# Editing a nanobody against a Myxococcota plasmid stabilization system protein

The target was a plasmid stabilization system protein from Myxococcota.

Target sequence: MQLELTLRARAEAMEATAWYLEEGELELGLRFAKELKRTFERIVANPFAWTELGSGVRRALVRGFPYAVLYAVEAERIEVFAIMHQRRHPDQWKR

Starting nanobody, numbered sequentially along the chain: DVQLVESGGGLVQPGGSLRLSCAASESLANIKVVAWYRQGPGEQRELVAVIAIENVTLYADSVKGRFTISRDNAKNMVYLLMSNLRPEDTAVYYCNRLYRDPWGQGTQVTVSS

Here is the predicted structure of the unmutated complex.
């Protein structure tokens, strides 16, 4: 089962990584990218491990960072549709 | 707070070209990601093109190969060059950071014979 990101999710990942790389924080930016990749790997390994939030939406936390990966499991793929900072309103991904 | 103001919309024929402009009220160098969105009649606003401060770009599949996003930090401008326009590209176009309130008024693009 393959994991794919929507355009929105790709843009959010790009923004979050740029945030952590700002002003010479290369180590922190690399660590975020690594933990985000590990989060995707954990989702692929067990797509149903995380609690469903409703309407087929699941949320996996990025360890050590205040970000979550929002995804759904389709018949033949996993779709990541948001990568959101946890301090935002939990329904912001619906807009 | 940074304000982003859209302009450059208009009426064009199918196959035509149009360049949209997005003017930032403050230094664009402090904005990590800027994106263009569009909202057609009765539709949800959708992401069209994204540009990061390092000039990395992403595009929706529906516009890839036809639209080009660019940024000019010296002029505090982001542009969307739209080529080979189709009737389904008709929409109000917005520029913004990633899904941040408030939104600008947008600029209307109408592609019609």
């Amino acid at each position: 089962m393959q994991l794919e990101l929507t355009l929105r999710a790709r843009a959010e990942a790009m923004e979050a990584t740029a945030w952590y790389l700002e002003e010479g924080e290369l180590e922190l930016g690399l660590r975020f990218a690594k933990e985000l990749k590990r989060t995707f790997e954990r989702i692929v390994a067990n797509p149903f491990a995380w609690t469903e939030l409703g309407s087929g939406v699941r949320r996996a936390l990025v360890r050590g960072f205040p970000y979550a990966v929002l995804y759904a499991v389709e018949a033949e793929r996993i779709e990541v549709f948001a990568i959101m900072h946890q301090r935002r309103h939990p329904d912001q991904w619906k807009r | 707070d940074v304000q982003l103001v859209e302009s450059g919309g208009g009426l064009v024929q199918p196959g035509g070209s149009l360049r949209l402009s997005c003017a930032a009220s403050e230094s664009l160098a402090n904005i990590k990601v800027v994106a263009w969105y569009r909202q057609g009649p009765g539709e949800q606003r959708e992401l069209v093109a994204v540009i990061a401060i390092e000039n990395v770009t992403l595009y929706a599949d529906s516009v890839k190969g036809r639209f080009t996003i660019s940024r000019d930090n010296a002029k505090n401008m982001v542009y969307l060059l739209m080529s080979n326009l189709r009737p389904e590209d008709t929409a109000v176009y917005y520029c913004n950071r990633l899904y941040r309130d408030p939104w600008g008024q947008g600029t209307q693009v109408t592609v019609s014979s």

All structures and binding effects described here were computed, not measured.

## 1. Positions 58, 98, 99 and 100

The binder edits L to A at position 58, L to V at 98, Y to R at 99 and R to I at 100 were predicted to worsen binding. The parent's L58 lay against target L7, R10, A11 and M14, and its L98 against A11, E12 and E15. Shorter side chains may have covered this helix less well, although the variant could not be placed reliably.

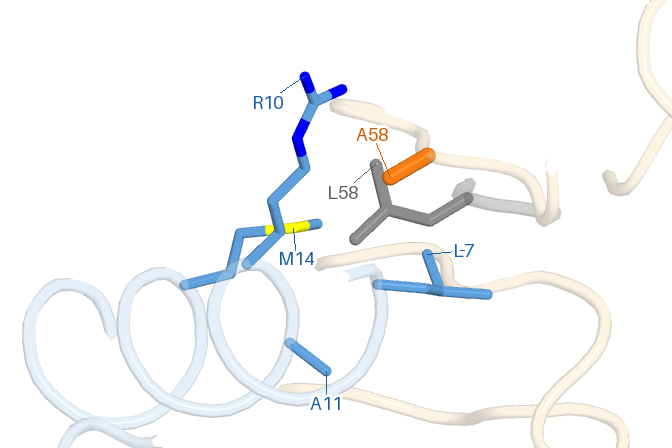
L to A at binder position 58 beside target L7, R10, A11 and M14, with the old side chain gray, the new one orange and target residues blue. Dashes in these pictures mark polar contacts in a single prediction; the description keeps to bonds found in a majority of the models.

## 2. Positions 52 and 99

With A to P at position 52 and Y to G at 99, the nanobody was less likely to bind, by the model. Binder A52 had grazed target M14, and Y99 had rested on target R8. No dependable complex emerged, perhaps because proline restricts a backbone and glycine loosens it.

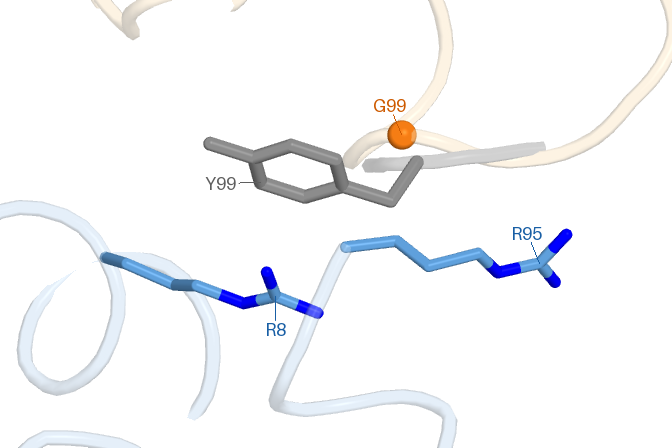
Y to G at position 99, overlaid on the parent pose near target R8 and R95.

## 3. Positions 56, 58, 100 and 101

Combining V to D at position 56, L to F at 58, R to K at 100 and D to S at 101 was expected to reduce affinity. The edits put a charge where binder V56 had met hydrophobic target M14 and removed the acid paired with target R95. Either could have been costly, but the new contacts were uncertain.

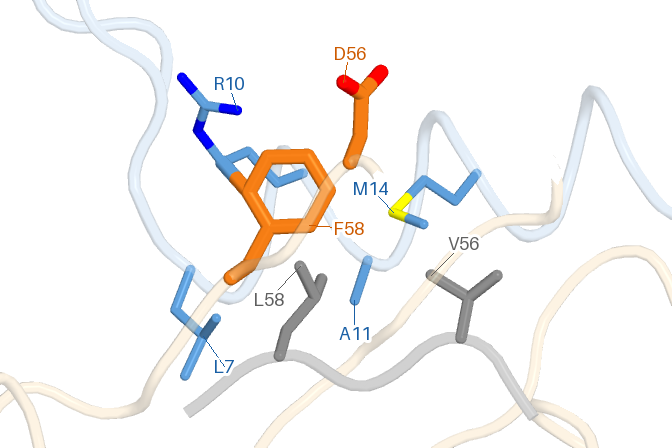
L to F at position 58 and V to D at 56, with target L7, R10, A11 and M14.

## 4. Positions 50 and 100

After V to M at position 50 and R to G at 100, the modelled interface deteriorated and had no clear geometry. Methionine may have been too long where binder V50 met target A11. Glycine also could not keep the salt bridge from binder R100 to target E15.

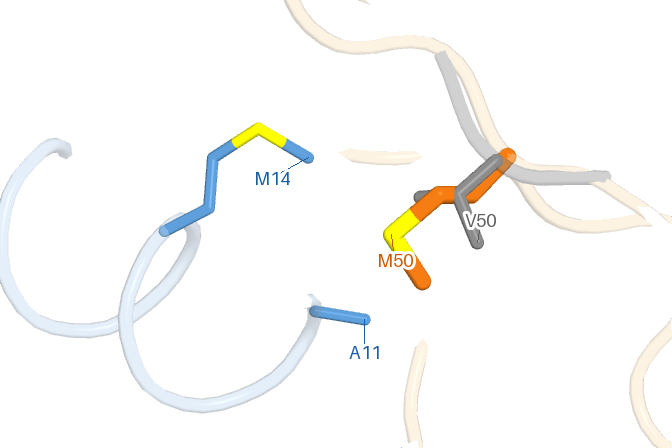
V to M at position 50, overlaid on the parent pose near target A11 and M14.

## 5. Positions 32, 33, 52 and 99

This variant carried K to T at position 32, V to T at 33, A to K at 52 and Y to R at 99, and was predicted to bind worse. Binder K32 had lain along target A18 and W19 and paired with E22. Threonine lacks that reach and charge, a possible cause that the uncertain structure could not confirm.

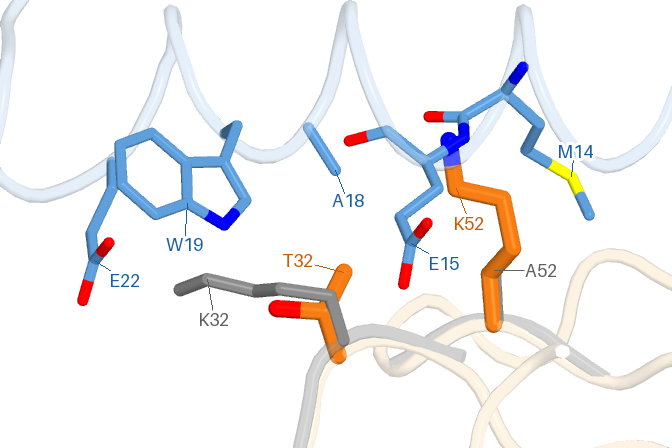
K to T at position 32 and A to K at 52, overlaid on the parent pose near target M14, A18, W19 and E22.

## 6. Positions 56, 59, 98 and 99

Predicted affinity fell with V to M at position 56, Y to F at 59, L to Y at 98 and Y to D at 99. The new arrangement was unresolved. A tyrosine ring may have fitted poorly where binder L98 had nestled against target A11, E12 and E15.

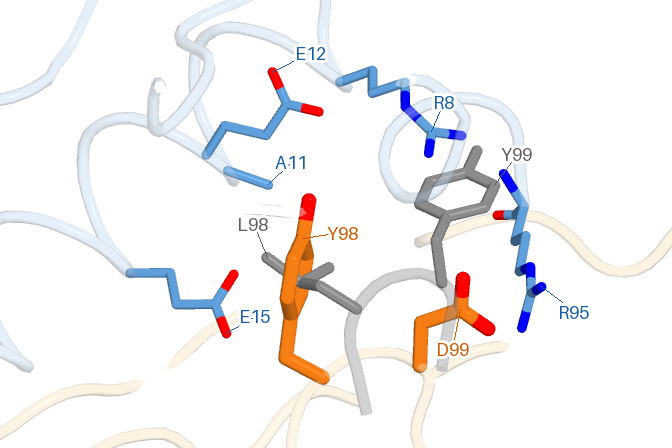
L to Y at position 98 and Y to D at 99, with target R8, A11, E12 and E15.

## 7. Positions 58 and 101

The pair L to Y at position 58 and D to E at 101 made binding less likely, by the model, and gave no reliable placement. Glutamate kept the charge that had paired with target R95, so aromatic bulk near target R10 and M14 was a plausible, though unisolated, cause.

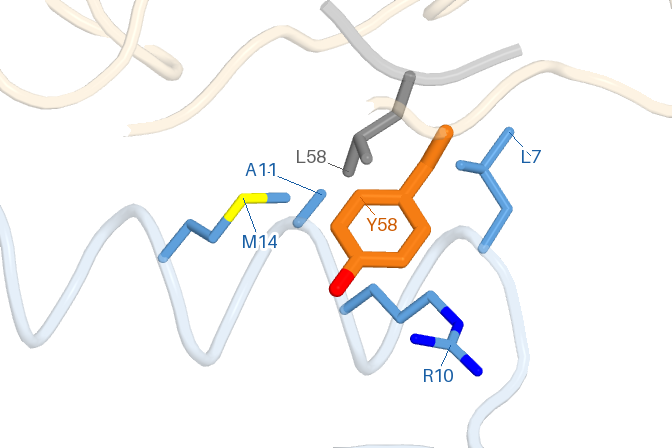
L to Y at position 58, with target L7, R10, A11 and M14.

## 8. Positions 52 and 55

Changing A to T at position 52 and N to G at 55 was expected to reduce affinity. Binder A52 had only brushed target M14, and binder N55 had no consistent partner. With the variant's placement uncertain, the contacts did not explain the result.

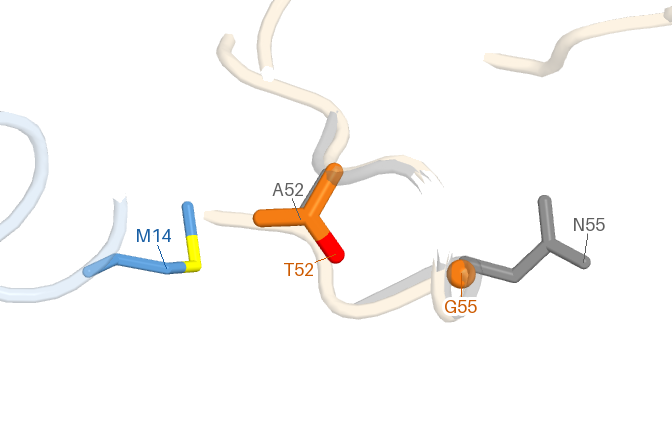
A to T at position 52 and N to G at 55, overlaid on the parent pose near target M14.

## 9. Positions 99 and 101

The edits Y to N at position 99 and D to E at 101 left predicted binding about the same. The original residues had contacted target R8 and R95, respectively. Although the new contacts were undetermined, the tyrosine ring appeared dispensable in this pairing. Neither edit was kept.

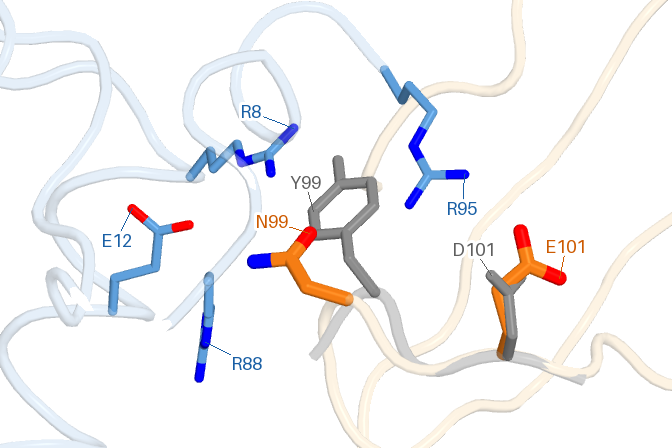
Y to N at position 99 and D to E at 101, overlaid on the parent pose near target R8, E12, R88 and R95.

## 10. Positions 50 and 58

A variant with V to R at position 50 and L to P at 58 was predicted to bind worse. Both original side chains had touched target A11. Arginine may have crowded that spot and proline distorted the binder backbone, but no trustworthy structure was obtained.

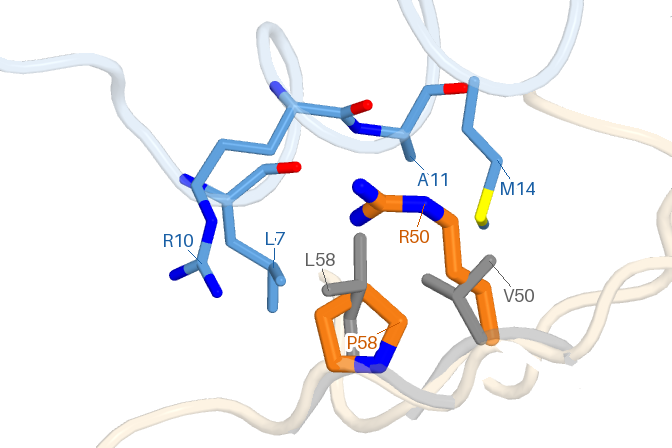
V to R at position 50 and L to P at 58, overlaid on the parent pose near target L7, R10, A11 and M14.

## 11. Positions 33 and 58

With V to P at position 33 and L to G at 58, the modelled interface deteriorated and was poorly defined. Binder V33 had met target E15, while L58 had covered the target helix between L7 and M14. Both replacements could have disturbed the backbone supporting these contacts.

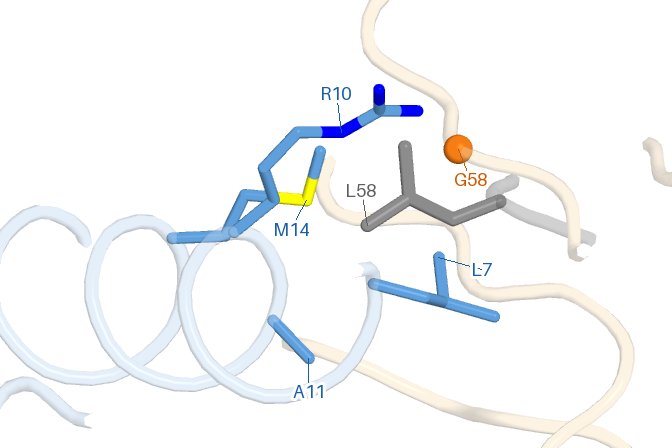
L to G at position 58, with target L7, R10, A11 and M14.

## 12. Positions 53 and 54

Together, I to S at position 53 and E to Q at 54 were expected to enhance affinity. Binder I53 had lacked a steady contact, and E54 had only grazed target A18. Both new residues hydrogen-bonded to target E22, and binder K32 gained a salt bridge to target E23. Neutral donors probably suited this acidic patch better than a hydrocarbon and another acid. This variant became the parent sequence.

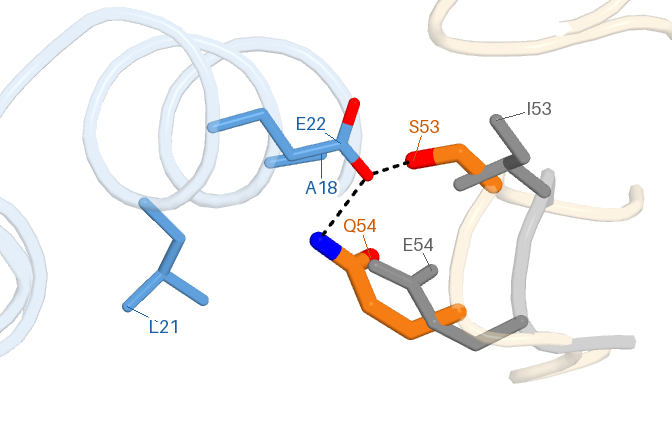
I to S at position 53 and E to Q at 54, with target A18, L21 and E22.

## 13. Positions 54 and 55

After Q to R at position 54 and N to G at 55, the nanobody was predicted to bind far worse and could not be positioned with confidence. Despite its complementary charge, arginine may have failed to reproduce the hydrogen bond from binder Q54 to target E22. Alternatively, glycine may have loosened CDR2, as it also appeared in variant 8.

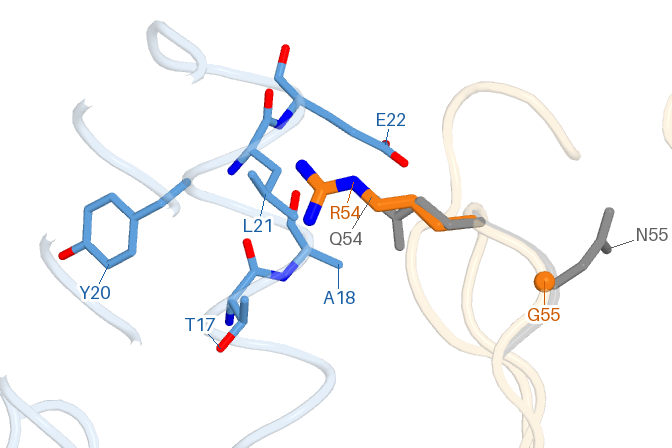
Q to R at position 54 and N to G at 55, overlaid on the parent pose near target A18, L21 and E22.

## 14. Positions 53 and 98

The edits S to D at position 53 and L to R at 98 made binding far less likely, by the model. Aspartate could have repelled target E22, the hydrogen-bond partner of binder S53, and arginine may have fitted less well than leucine against target A11. The structure was too uncertain to distinguish these possibilities.

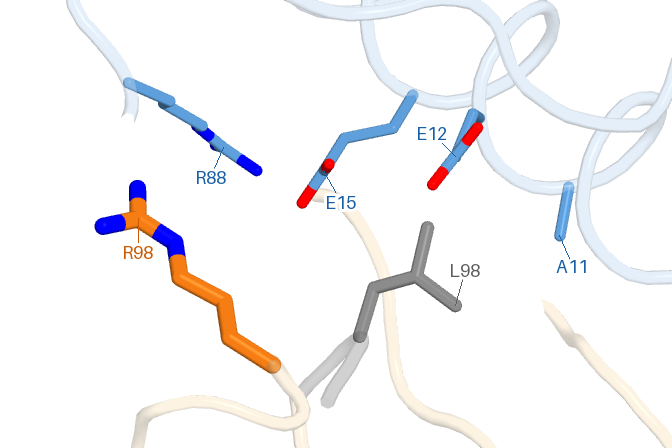
L to R at position 98, overlaid on the parent pose near target A11, E12, E15 and R88.

## 15. Positions 33, 56, 98 and 99

Combining V to R at position 33, V to M at 56, L to Y at 98 and Y to Q at 99 was expected to reduce affinity sharply. Binder V33, V56 and L98 had sat against the target helix around M14 and E15. Enlarging them may have prevented a close approach, though no reliable pose showed this.

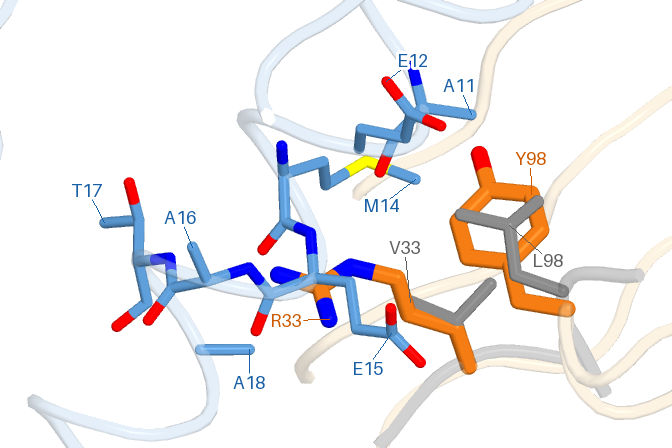
V to R at position 33 and L to Y at 98, overlaid on the parent pose near target A11, E12, M14 and E15.

## 16. Positions 52 and 58

With A to S at position 52 and L to E at 58, the modelled interface improved greatly. Binder E58 gave up leucine's contacts with target L7 and A11, but stayed against R10 and M14 and formed a salt bridge with R10. Binder S52 and V33 now rested on target M14, while binder K32 reached target E15 and binder V50 reached target L7.

Glutamate probably suited this site because its methylene groups could lie beside methionine while its carboxylate met arginine. Its contribution was not separated from that of serine, and both edits entered the parent sequence.

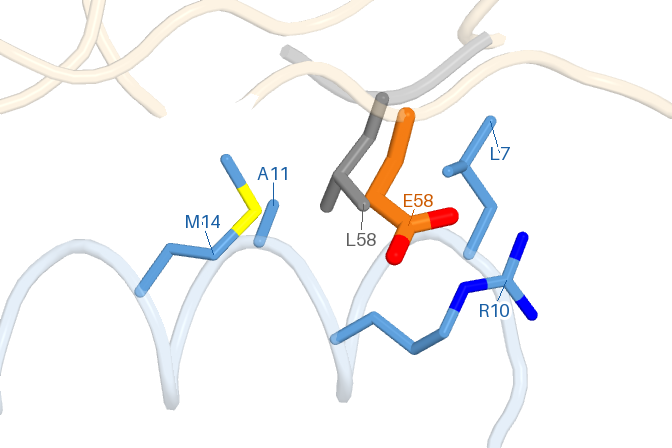
L to E at position 58, with target L7, R10, A11 and M14.

## 17. Positions 56 and 58

The variant bearing V to Y at position 56 and E to M at 58 was predicted to bind far worse. Binder M58 recovered the original leucine's contacts but lost the salt bridge to target R10, and binder Y56 only skimmed target M14. The contacts just gained by binder K32, V33 and V50 also disappeared. This suggested that charge pairing mattered more than hydrophobic coverage at 58, although tyrosine may have shared the cost.

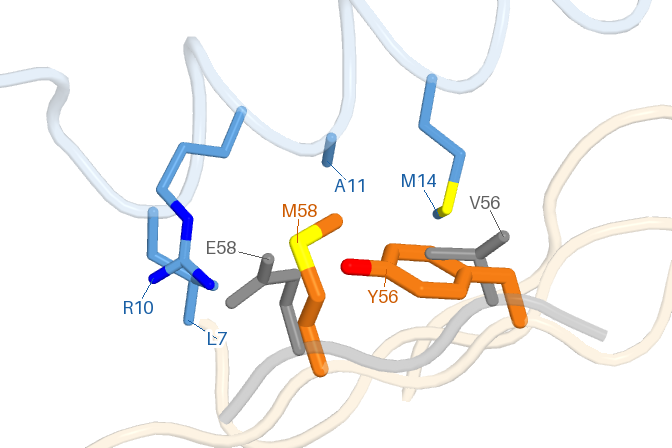
V to Y at position 56 and E to M at 58, with target L7, R10, A11 and M14.

## 18. Positions 57, 59, 99 and 100

The edits T to S at position 57, Y to F at 59, Y to N at 99 and R to S at 100 made the nanobody more likely to bind, by the model. Binder N99 exchanged tyrosine's contacts with target R8 and R95 for a hydrogen bond to E12. Binder S100 had no steady partner, but removing arginine may have relieved repulsion from target R88.

Binder Y59 had only brushed target L7 and R10, whereas F59 made a backbone hydrogen bond to R10. Position 57 remained marginal to target M14, and binder V50 lost its contact with target L7. All four edits were carried into the parent sequence, their separate effects unknown.

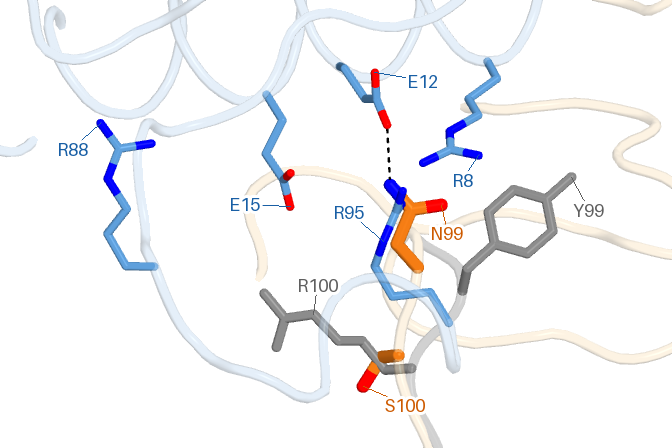
Y to N at position 99 and R to S at 100, with target R8, E12, E15, R88 and R95.

## 19. Positions 33 and 98

Introducing V to R at position 33 and L to Y at 98 was expected to reduce affinity greatly. Binder V33 had lain against target M14 and E15, and binder L98 against target A11, E12 and E15. As in variant 15, no dependable complex emerged, consistent with limited room at one or both positions. The parent sequence was retained.

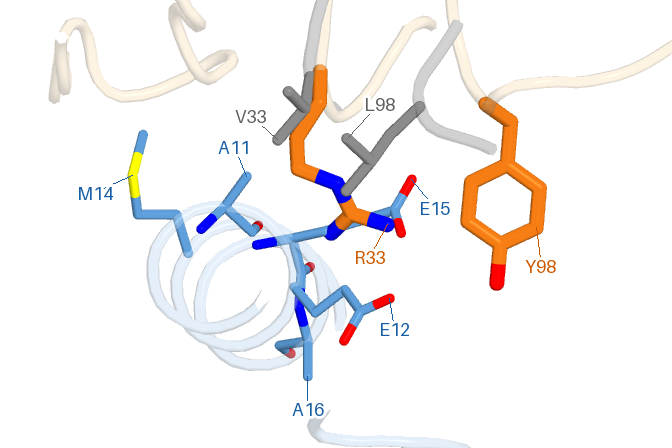
V to R at position 33 and L to Y at 98, overlaid on the parent pose near target A11, E12, M14 and E15.

## What the predictions favor

The best design was variant 18, which included the edits of variants 12 and 16 and was predicted to bind far better than the start, with a confidently modelled interface.

Final sequence: DVQLVESGGGLVQPGGSLRLSCAASESLANIKVVAWYRQGPGEQRELVAVISSQNVSEFADSVKGRFTISRDNAKNMVYLLMSNLRPEDTAVYYCNRLNSDPWGQGTQVTVSS

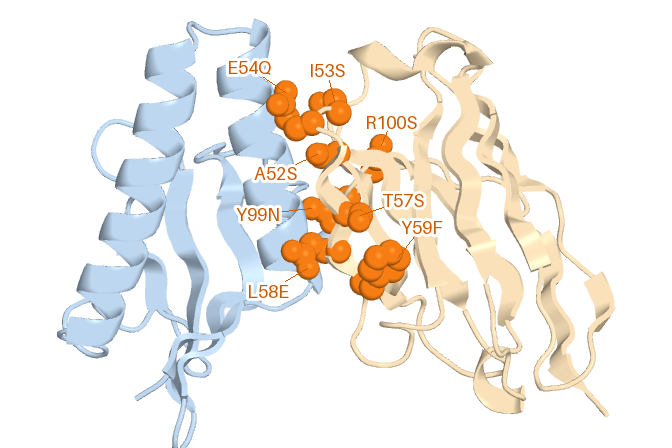
The final complex, with the target pale blue, the binder pale orange and side chains that differ from the start as orange spheres.

The predictions favored a binder that covered the target helix around A11 and M14 with modest side chains and supplied polar partners on either side. Binder V33, V50, S52, V56 and L98 formed the center, with framework L47 against target L7 and R8. At the acidic end, the model preferred a long cation at binder position 32 for target E22 and E23, and neutral hydrogen-bond donors at 53 and 54 for E22. At the other end, it preferred glutamate at 58 for target R10, a small amide at 99 for target E12, and a small uncharged residue at 100.

Because the edits came in groups, these preferences remain inferences. On the same basis, the predictions argued against larger side chains at binder positions 33, 50, 56 and 98, charges at 53 and 54, an uncharged residue at 58, and new prolines or glycines along the binding face.